Changing an antibody Fv against a Bacillaceae phospholipase A2-like protein

The starting design was an antibody Fv whose two chains sat against a mostly helical surface of a phospholipase A2-like domain-containing protein from Bacillaceae. All structures here, and every gain, loss or tie, were computed rather than measured.

Target: MPCLPGYRYCGPRCSGPGAPLNQLDVFCIQHDACYRQGTPRRICDDIFLNQLYPYTIRRDRLGRDASIMYRAISYKQGG

Starting design: VH: DVQLQESGPSLVKPSQTLSLTCSVTGDSISKNYWSWIRKFPGNRLEYMGYVHQDGSTYYNPSLKSRISITRDTSKNQYYLDLNSVTTEDTATYYCANLRYGYWGQGTLVTVSA VL: DIVLTQSPATLSVTPGNSVSLSCRASQSVTRRLHWYQQKSHESPRLLIKYADTLESGIPSRFRGRGRGTRFRLSINSVETEDFGMYFCQQMFEFPATFGGGTKLEIK

A model of the two together, with the target as the first chain:
Amino acid sequence: MPCLPGYRYCGPRCSGPGAPLNQLDVFCIQHDACYRQGTPRRICDDIFLNQLYPYTIRRDRLGRDASIMYRAISYKQGG
Amino acid sequence: DVQLQESGPSLVKPSQTLSLTCSVTGDSISKNYWSWIRKFPGNRLEYMGYVHQDGSTYYNPSLKSRISITRDTSKNQYYLDLNSVTTEDTATYYCANLRYGYWGQGTLVTVSA
Amino acid sequence: DIVLTQSPATLSVTPGNSVSLSCRASQSVTRRLHWYQQKSHESPRLLIKYADTLESGIPSRFRGRGRGTRFRLSINSVETEDFGMYFCQQMFEFPATFGGGTKLEIK
């Protein structure tokens, strides 16, 4: 999956360059770094999901984007 | 060690505002999100709402806009105001950070004439 | 809101025996289901996170399993300090919701 539109770090093989565009992009940087460090993917994903969780109730674009990522990662883990 | 401690009155009269303070040590409330949860007699738990690191809030619609959550980052405290209480608001009130599973000890608030 | 239904409401057990507690969700919560213990006059204590991951400091006699809509908490060889209330909590979508609890008591 390419970068989510409007993001530099959110998506598979989506690693910049440049400054993160918003707070979700910052979470994606941290998630990407967690994977690169060899931390088990389940642990990395749980950290990321916890960061996204409070954003999922927003009614703006940021909330929609957070919900897309949150659901994608949650269903990947669970099933 | 992160610790959360609720404080406030244990008795509130109907129609008044229930006001509680959560004091946090060991972590900054300017990060993450910080919640209020209550436990009714009979052990039913209800998530009330949170204040987020960016200052925005979420309130459970079940509270019908009676709830307000605010914070003072310089004191590392956040607050619950619940307006127009009735006896059905009698519960043990907890502050919590659910990202990490940290809960305060809880404070029983009784709403009685 | 996602409803979590716990059963049984009360579970009487002799210390040394093993028990299993049930939590069922009204819709899938994936693995984002946590188990708490709460003893009288204490804060809830996180036992199991993400369905099956033991929280640091929790005895290995506690074990979680399940995903989707059906979850169980098992306690091997119940000890006297294990008596109290147990509840599940989902953190898949807002609002977070909680089960009604299972009271574990001495038989």
């Amino acid at each position: 999956m390419p970068c989510l539109p409007g993001y530099r770090y959110c998506g598979p093989r989506c690693s910049g360059p440049g400054a993160p565009l918003n707070q979700l992009d910052v979470f994606c940087i941290q998630h990407d770094a967690c994977y690169r460090q060899g931390t088990p993917r389940r642990i990395c994903d749980d950290i990321f999901l916890n960061q996204l969780y409070p954003y999922t109730i927003r009614r703006d674009r940021l909330g929609r984007d957070a919900s897309i990522m949150y659901r994608a990662i949650s269903y990947k883990q669970g099933g | 060690d992160v610790q959360l401690q609720e404080s406030g009155p244990s008795l509130v009269k109907p129609s008044q505002t229930l006001s509680l303070t959560c004091s946090v040590t060991g972590d900054s409330i300017s990060k993450n999100y910080w919640s209020w949860i209550r436990k009714f007699p009979g052990n039913r738990l209800e998530y009330m709402g949170y204040v987020h690191q960016d200052g925005s809030t979420y309130y459970n619609p079940s509270l019908k806009s009676r709830i307000s959550i605010t914070r003072d980052t310089s004191k590392n405290q956040y607050y619950l105001d619940l307006n127009s209480v009735t006896t059905e608001d009698t519960a043990t009130y907890y502050c919590a950070n659910l990202r990490y599973g940290y809960w305060g000890q809880g404070t029983l608030v009784t709403v009685s004439a | 809101d996602i409803v979590l239904t716990q059963s049984p409401a009360t579970l009487s057990v002799t210390p040394g025996n093993s028990v299993s507690l049930s939590c069922r969700a009204s819709q899938s919560v994936t693995r984002r289901l946590h188990w708490y213990q709460q003893k009288s006059h204490e804060s809830p204590r996180l036992l199991i996170k993400y369905a099956d991951t033991l929280e640091s400091g929790i005895p290995s006699r506690f074990r979680g399993r399940g995903r989707g809509t059906r979850f169980r908490l098992s306690i091997n060889s119940v000890e006297t300090e294990d008596f109290g209330m147990y509840f599940c909590q989902q953190m898949f979508e807002f609002p977070a919701t909680f089960g009604g609890g299972t009271k574990l008591e001495i038989k």

Antibody residues carry H: or L: for the heavy or light chain, and target residues have no prefix. Numbering is sequential along each chain and follows no antibody scheme.

The light chain made most of the polar contacts. L:Arg32 formed a salt bridge with Asp46 and hydrogen bonds with Asn50 and Tyr70, while L:Tyr50 and L:Asp52 engaged Arg42. CDR-L3 lay against Tyr53, Tyr70 and their neighbours. Heavy-chain aromatics covered the stretch from Tyr53 to Ile57, and H:Asp54 paired with Arg58.

1. L:R31Q scored far below the starting design. L:Arg31, in CDR-L1, had rested against Arg42, putting two positive charges close together. Glutamine removes that repulsion on paper, but the mutant had no reliable pose, so there were no new contacts to explain the drop. The arginine stayed.

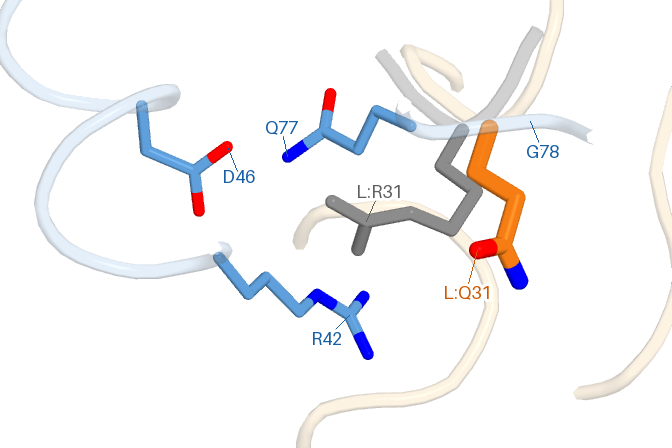
L:R31Q near Arg42, Asp46 and Gln77, with the old side chain gray, the new one orange and target residues blue. Dashes in these pictures mark polar contacts in a single prediction; some don't hold up in repeat predictions, and the text doesn't count them.

2. Together, H:Y33F, L:R31L and L:F94P scored above the start and became the running best. In CDR-H1, H:Phe33 kept the tyrosine's contact with Pro54 but lost Tyr53. L:Leu31 lay against Gln77 instead of Arg42, and L:Pro94 in CDR-L3 retained Tyr53 and Ile57 while giving up Pro54. Nearby, L:Arg32 traded its hydrogen bond to Tyr70 for one to Gln77. No single change could be credited, though arginine was evidently dispensable at L:31 in this combination.

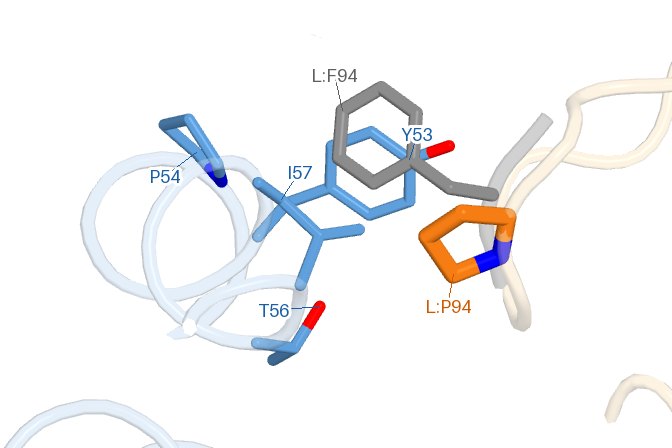
L:F94P beside Tyr53, Pro54, Thr56 and Ile57.

3. The combination of H:D54E, L:R32L and L:P94G fell far below the running best and was dropped. No dependable pose emerged. Leucine could not reproduce the salt bridge from L:Arg32 to Asp46, and glycine left no side chain to cover Tyr53 and Ile57. Either loss might have mattered, whereas H:Glu54 at least preserved the charge that had paired with Arg58.

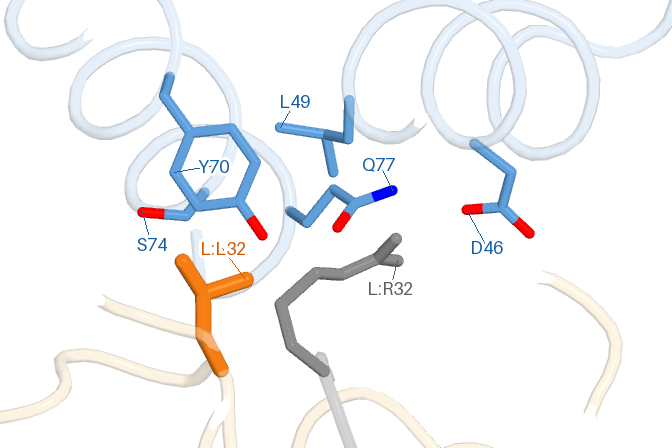
L:R32L with Asp46, Leu49, Tyr70 and Gln77.

4. With L:L31R and L:P94V, the mutant scored above the running best and replaced it, carrying H:Phe33 along. The restored L:Arg31 was again close to Arg42, but now also made a salt bridge with Asp46 and a hydrogen bond with Gln77, which may have outweighed the repulsion. L:Val94 covered Tyr53 and Ile57 as proline had, a reasonable job for a compact hydrophobic residue. Hydrogen bonds also returned from L:Arg32 to Asn50 and Tyr70, and between L:Phe92 and Tyr70 through the backbone. The gain belonged to the pair.

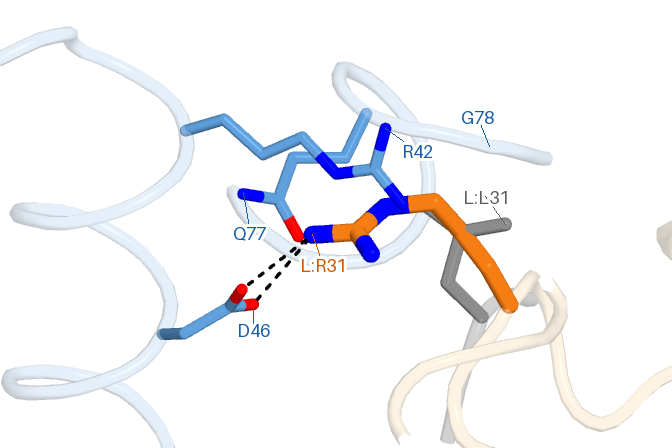
L:L31R among Arg42, Asp46, Gln77 and Gly78.

5. Pairing H:Y50I with L:F92Y gave a score far below the running best, and neither was kept. H:Tyr50, in CDR-H2, had packed against Pro54 and hydrogen-bonded to its backbone, a bond that isoleucine's side chain cannot make. L:Phe92 had nestled among Tyr70, Arg71, Ser74 and Tyr75, where an extra hydroxyl might be hard to accommodate. The mutant could not be placed with confidence, so both explanations remained guesses.

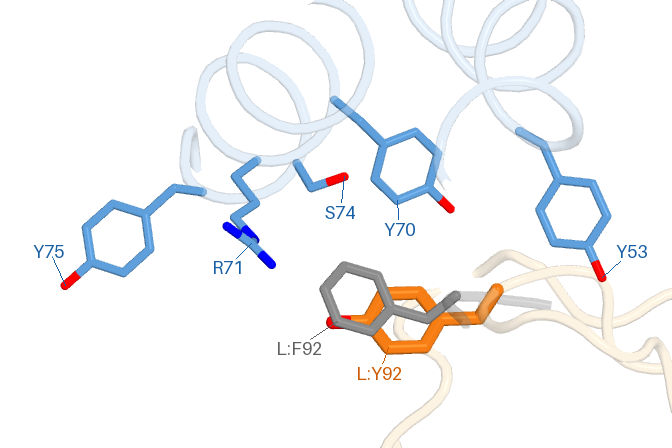
L:F92Y with Tyr70, Arg71, Ser74 and Tyr75.

6. H:R99V, on its own, scored above the running best and was carried forward. This CDR-H3 position touched Asn50 both before and after. The arginine had no salt bridge with the target, so valine plausibly supplied the same packing without a long, flexible, charged side chain. A salt bridge from L:Glu93 to Arg71 disappeared, and the contacts alone did not account for the gain.

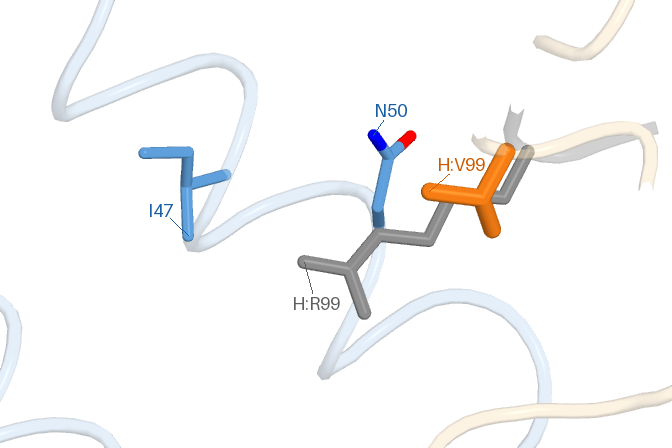
H:R99V next to Ile47 and Asn50.

7. H:H52W came out about level with the running best, so histidine stayed. The tryptophan, in CDR-H2, kept the packing against Pro54 and Tyr55 and extended it to Gln51. There appeared to be room for a larger ring, but filling it brought no clear benefit.

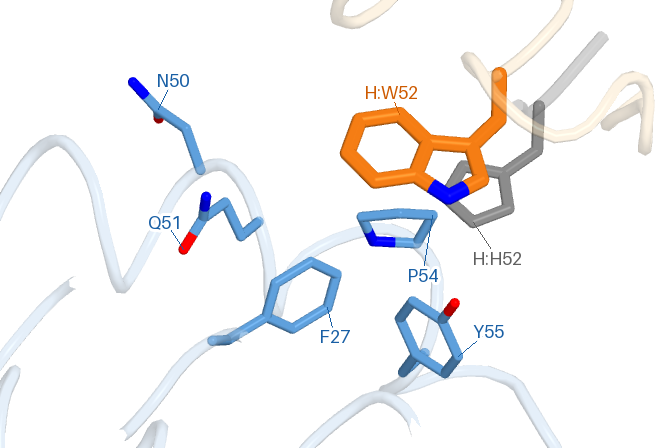
H:H52W near Gln51, Pro54 and Tyr55.

8. A mutant carrying H:F33Y, L:R31Y and L:Y50Q scored below the running best and was set aside. H:Tyr33 touched Tyr53 and Pro54, just as phenylalanine did by this stage. L:Tyr31 lay against Ser74 and Gln77, giving up the salt bridge to Asp46. In CDR-L2, L:Gln50 kept the backbone hydrogen bond with Arg42 and gained a hydrogen bond to Asp46, but lost the one to Asn50. The light-chain losses looked the likelier cause, although the changes were not separated.

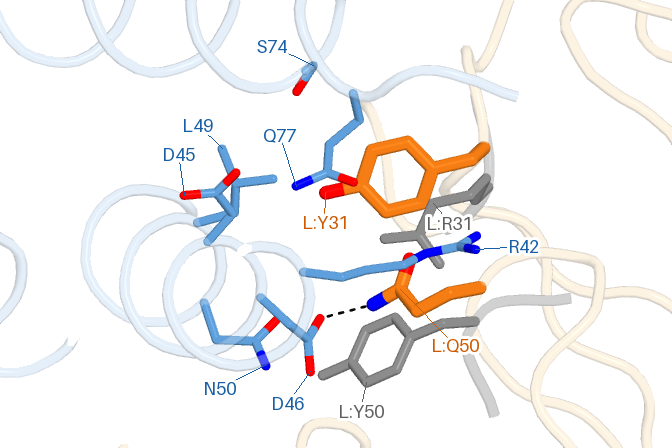
L:R31Y and L:Y50Q around Arg42, Asp46, Asn50, Ser74 and Gln77.

9. L:Y50G plus L:E93D also landed below the running best, which stood. Glycine made no stable contact where L:Tyr50 had engaged Arg42, Asp46 and Asn50. L:Asp93 kept the backbone hydrogen bond with Tyr53 and added a salt bridge to Arg71, while its neighbour L:Phe92 lost hold of Tyr70. The new ion pair apparently could not make up for what was lost.

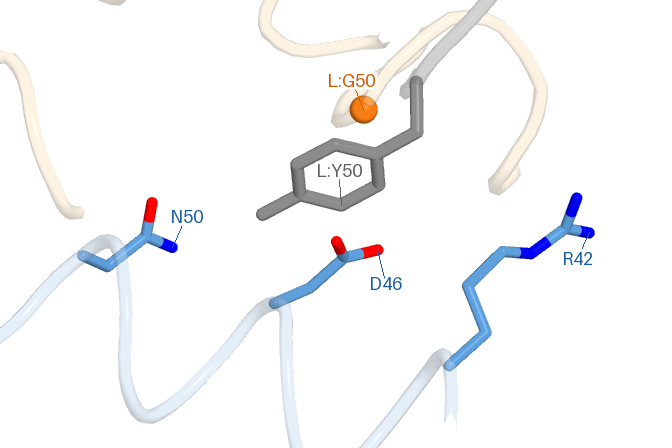
L:Y50G facing Arg42, Asp46 and Asn50.

10. The single change L:R32M scored far below the running best and was discarded. Methionine preserved the packing against Leu49, but not the salt bridge to Asp46 or the hydrogen bonds to Asn50 and Tyr70. L:Phe92 lost its contacts with Tyr70 too. This suggested that arginine's value lay in its charged, hydrogen-bonding tip, which a similarly long nonpolar chain could not replace.

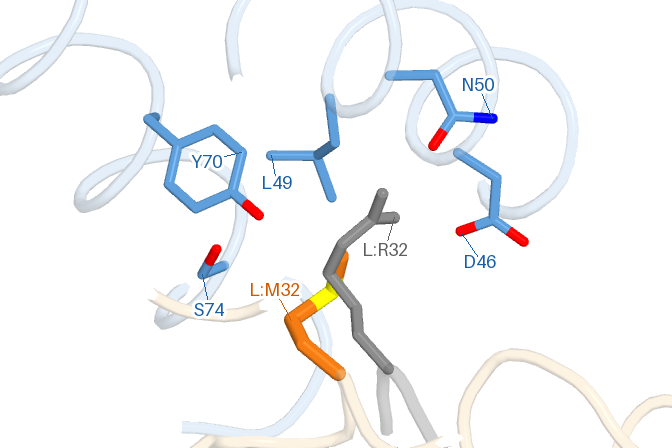
L:R32M with Asp46, Leu49, Asn50 and Tyr70.

11. Combining L:M91I and L:A96I in CDR-L3 put the mutant below the running best, and both were left behind. L:Ile91 still packed against Tyr53 and gained a backbone hydrogen bond with Tyr70. L:Ile96 only grazed Tyr53, with which alanine had made a backbone hydrogen bond. Two beta-branched side chains may have suited the loop poorly, but neither was tried alone.

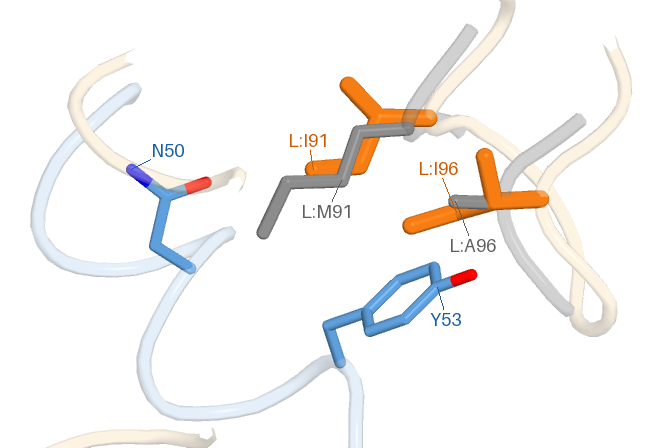
L:M91I and L:A96I beside Asn50 and Tyr53.

12. For H:H52Y, the score was essentially unchanged from the running best, and histidine was again retained. Tyrosine lay against the same Pro54 and Tyr55. Taken with the tryptophan mutant, this suggested that rings of quite different sizes could serve here.

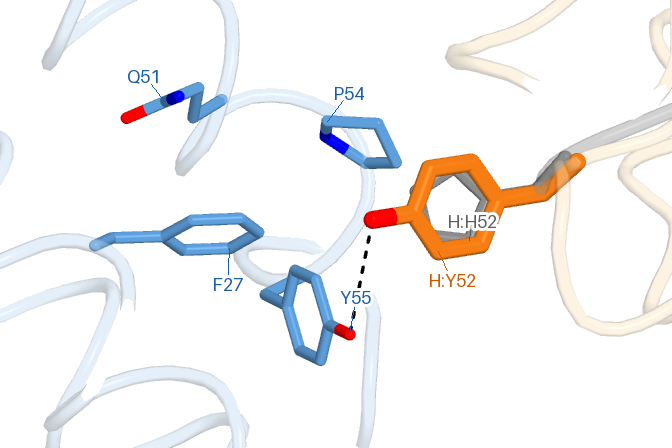
H:H52Y near Gln51, Pro54 and Tyr55.

13. L:R32K together with L:T53P scored far below the running best and went no further. Lysine kept the positive charge and the Leu49 contact, yet hydrogen-bonded to Gln77 instead of engaging Asp46, Asn50 and Tyr70. Its single amino group probably could not bridge several partners as arginine's broad guanidinium did. L:Pro53 packed against Arg42, which threonine had only brushed, and its effect on CDR-L2 may also have contributed.

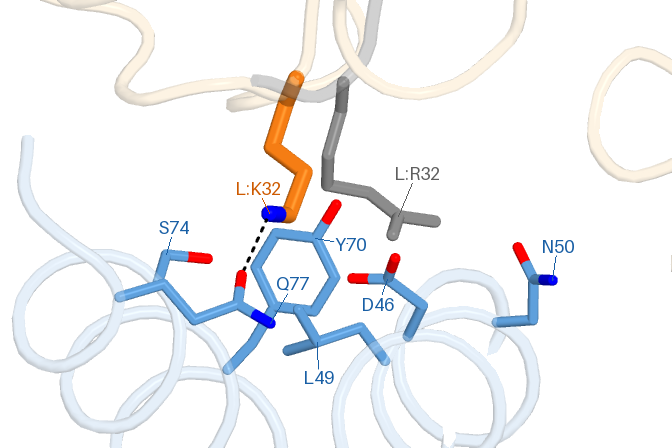
L:R32K among Asp46, Leu49, Asn50, Tyr70 and Gln77.

14. Alone, L:R32S dropped the score far below the running best, so arginine remained. The mutant had no trustworthy pose. Serine is polar, but it is uncharged and was presumably too short to reach arginine's partners or cover Leu49.

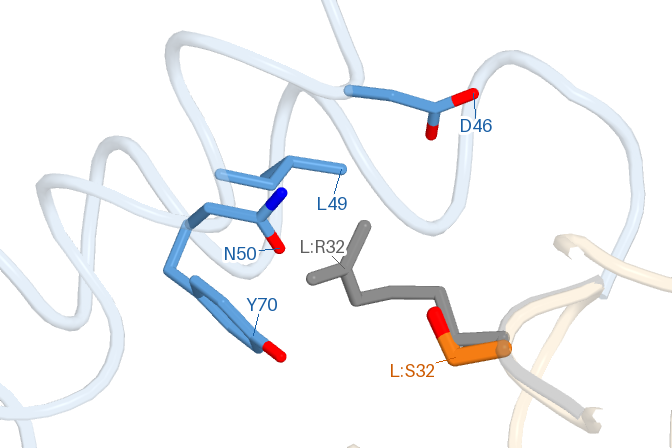
L:R32S, overlaid on the earlier design's pose, with Asp46, Leu49, Asn50 and Tyr70.

15. H:D54E scored about the same as the running best and was not adopted. The longer acid in CDR-H2 kept the salt bridge to Arg58 and added packing and a hydrogen bond with Tyr55, to no clear advantage. That tolerance pointed to the light-chain changes as the likelier trouble in mutant 3.

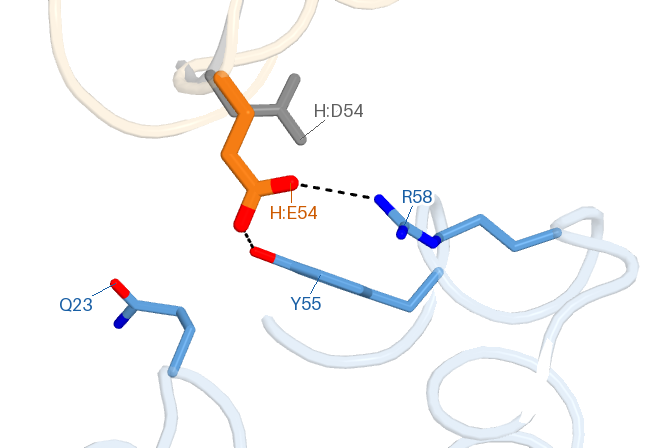
H:D54E near Gln23, Tyr55 and Arg58.

The best design overall was mutant 6, which scored far above the start and had a confidently predicted interface. Its net changes were H:Y33F, H:R99V and L:F94V.

Final design: VH: DVQLQESGPSLVKPSQTLSLTCSVTGDSISKNFWSWIRKFPGNRLEYMGYVHQDGSTYYNPSLKSRISITRDTSKNQYYLDLNSVTTEDTATYYCANLVYGYWGQGTLVTVSA VL: DIVLTQSPATLSVTPGNSVSLSCRASQSVTRRLHWYQQKSHESPRLLIKYADTLESGIPSRFRGRGRGTRFRLSINSVETEDFGMYFCQQMFEVPATFGGGTKLEIK

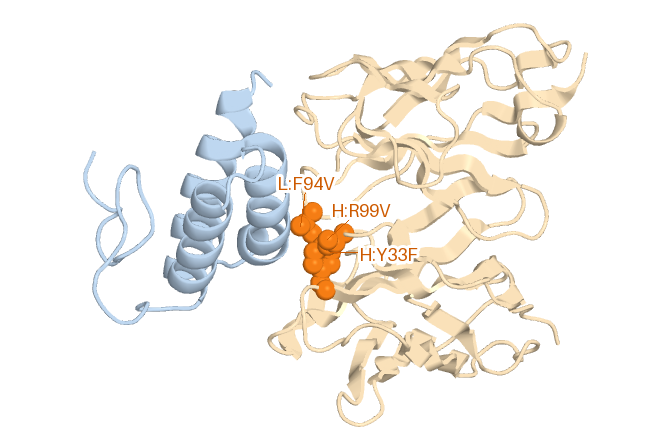
The final complex, with the target pale blue, the binder pale orange and side chains that differ from the start as orange spheres.

For this target, the predictions favored above all an arginine at L:32, bridging Asp46, Asn50 and Tyr70 while lying against Leu49. Every mutant that replaced it scored far lower, even the one with lysine. Around it, the best design had L:Arg31 sharing Asp46, L:Tyr50 reaching Asn50 and L:Asp52 paired with Arg42. The like charges of L:Arg31 and Arg42 were not reason enough to swap in glutamine.

Elsewhere, the predictions favored compact hydrophobic residues: valine at H:99 against Asn50 and, with less direct evidence, valine at L:94 against Tyr53 and Ile57. Aromatics at H:33, H:50 and L:92 covered the Pro54 and Tyr70 patches. Histidine, tyrosine or tryptophan served at H:52, and either acid at H:54 opposite Arg58. Besides any loss of L:Arg32, the things to avoid appeared to be replacing either chain's Tyr50, adding a hydroxyl at L:92, putting glycine at L:94 and placing isoleucines at L:91 and L:96, although each of those was tried only alongside other changes.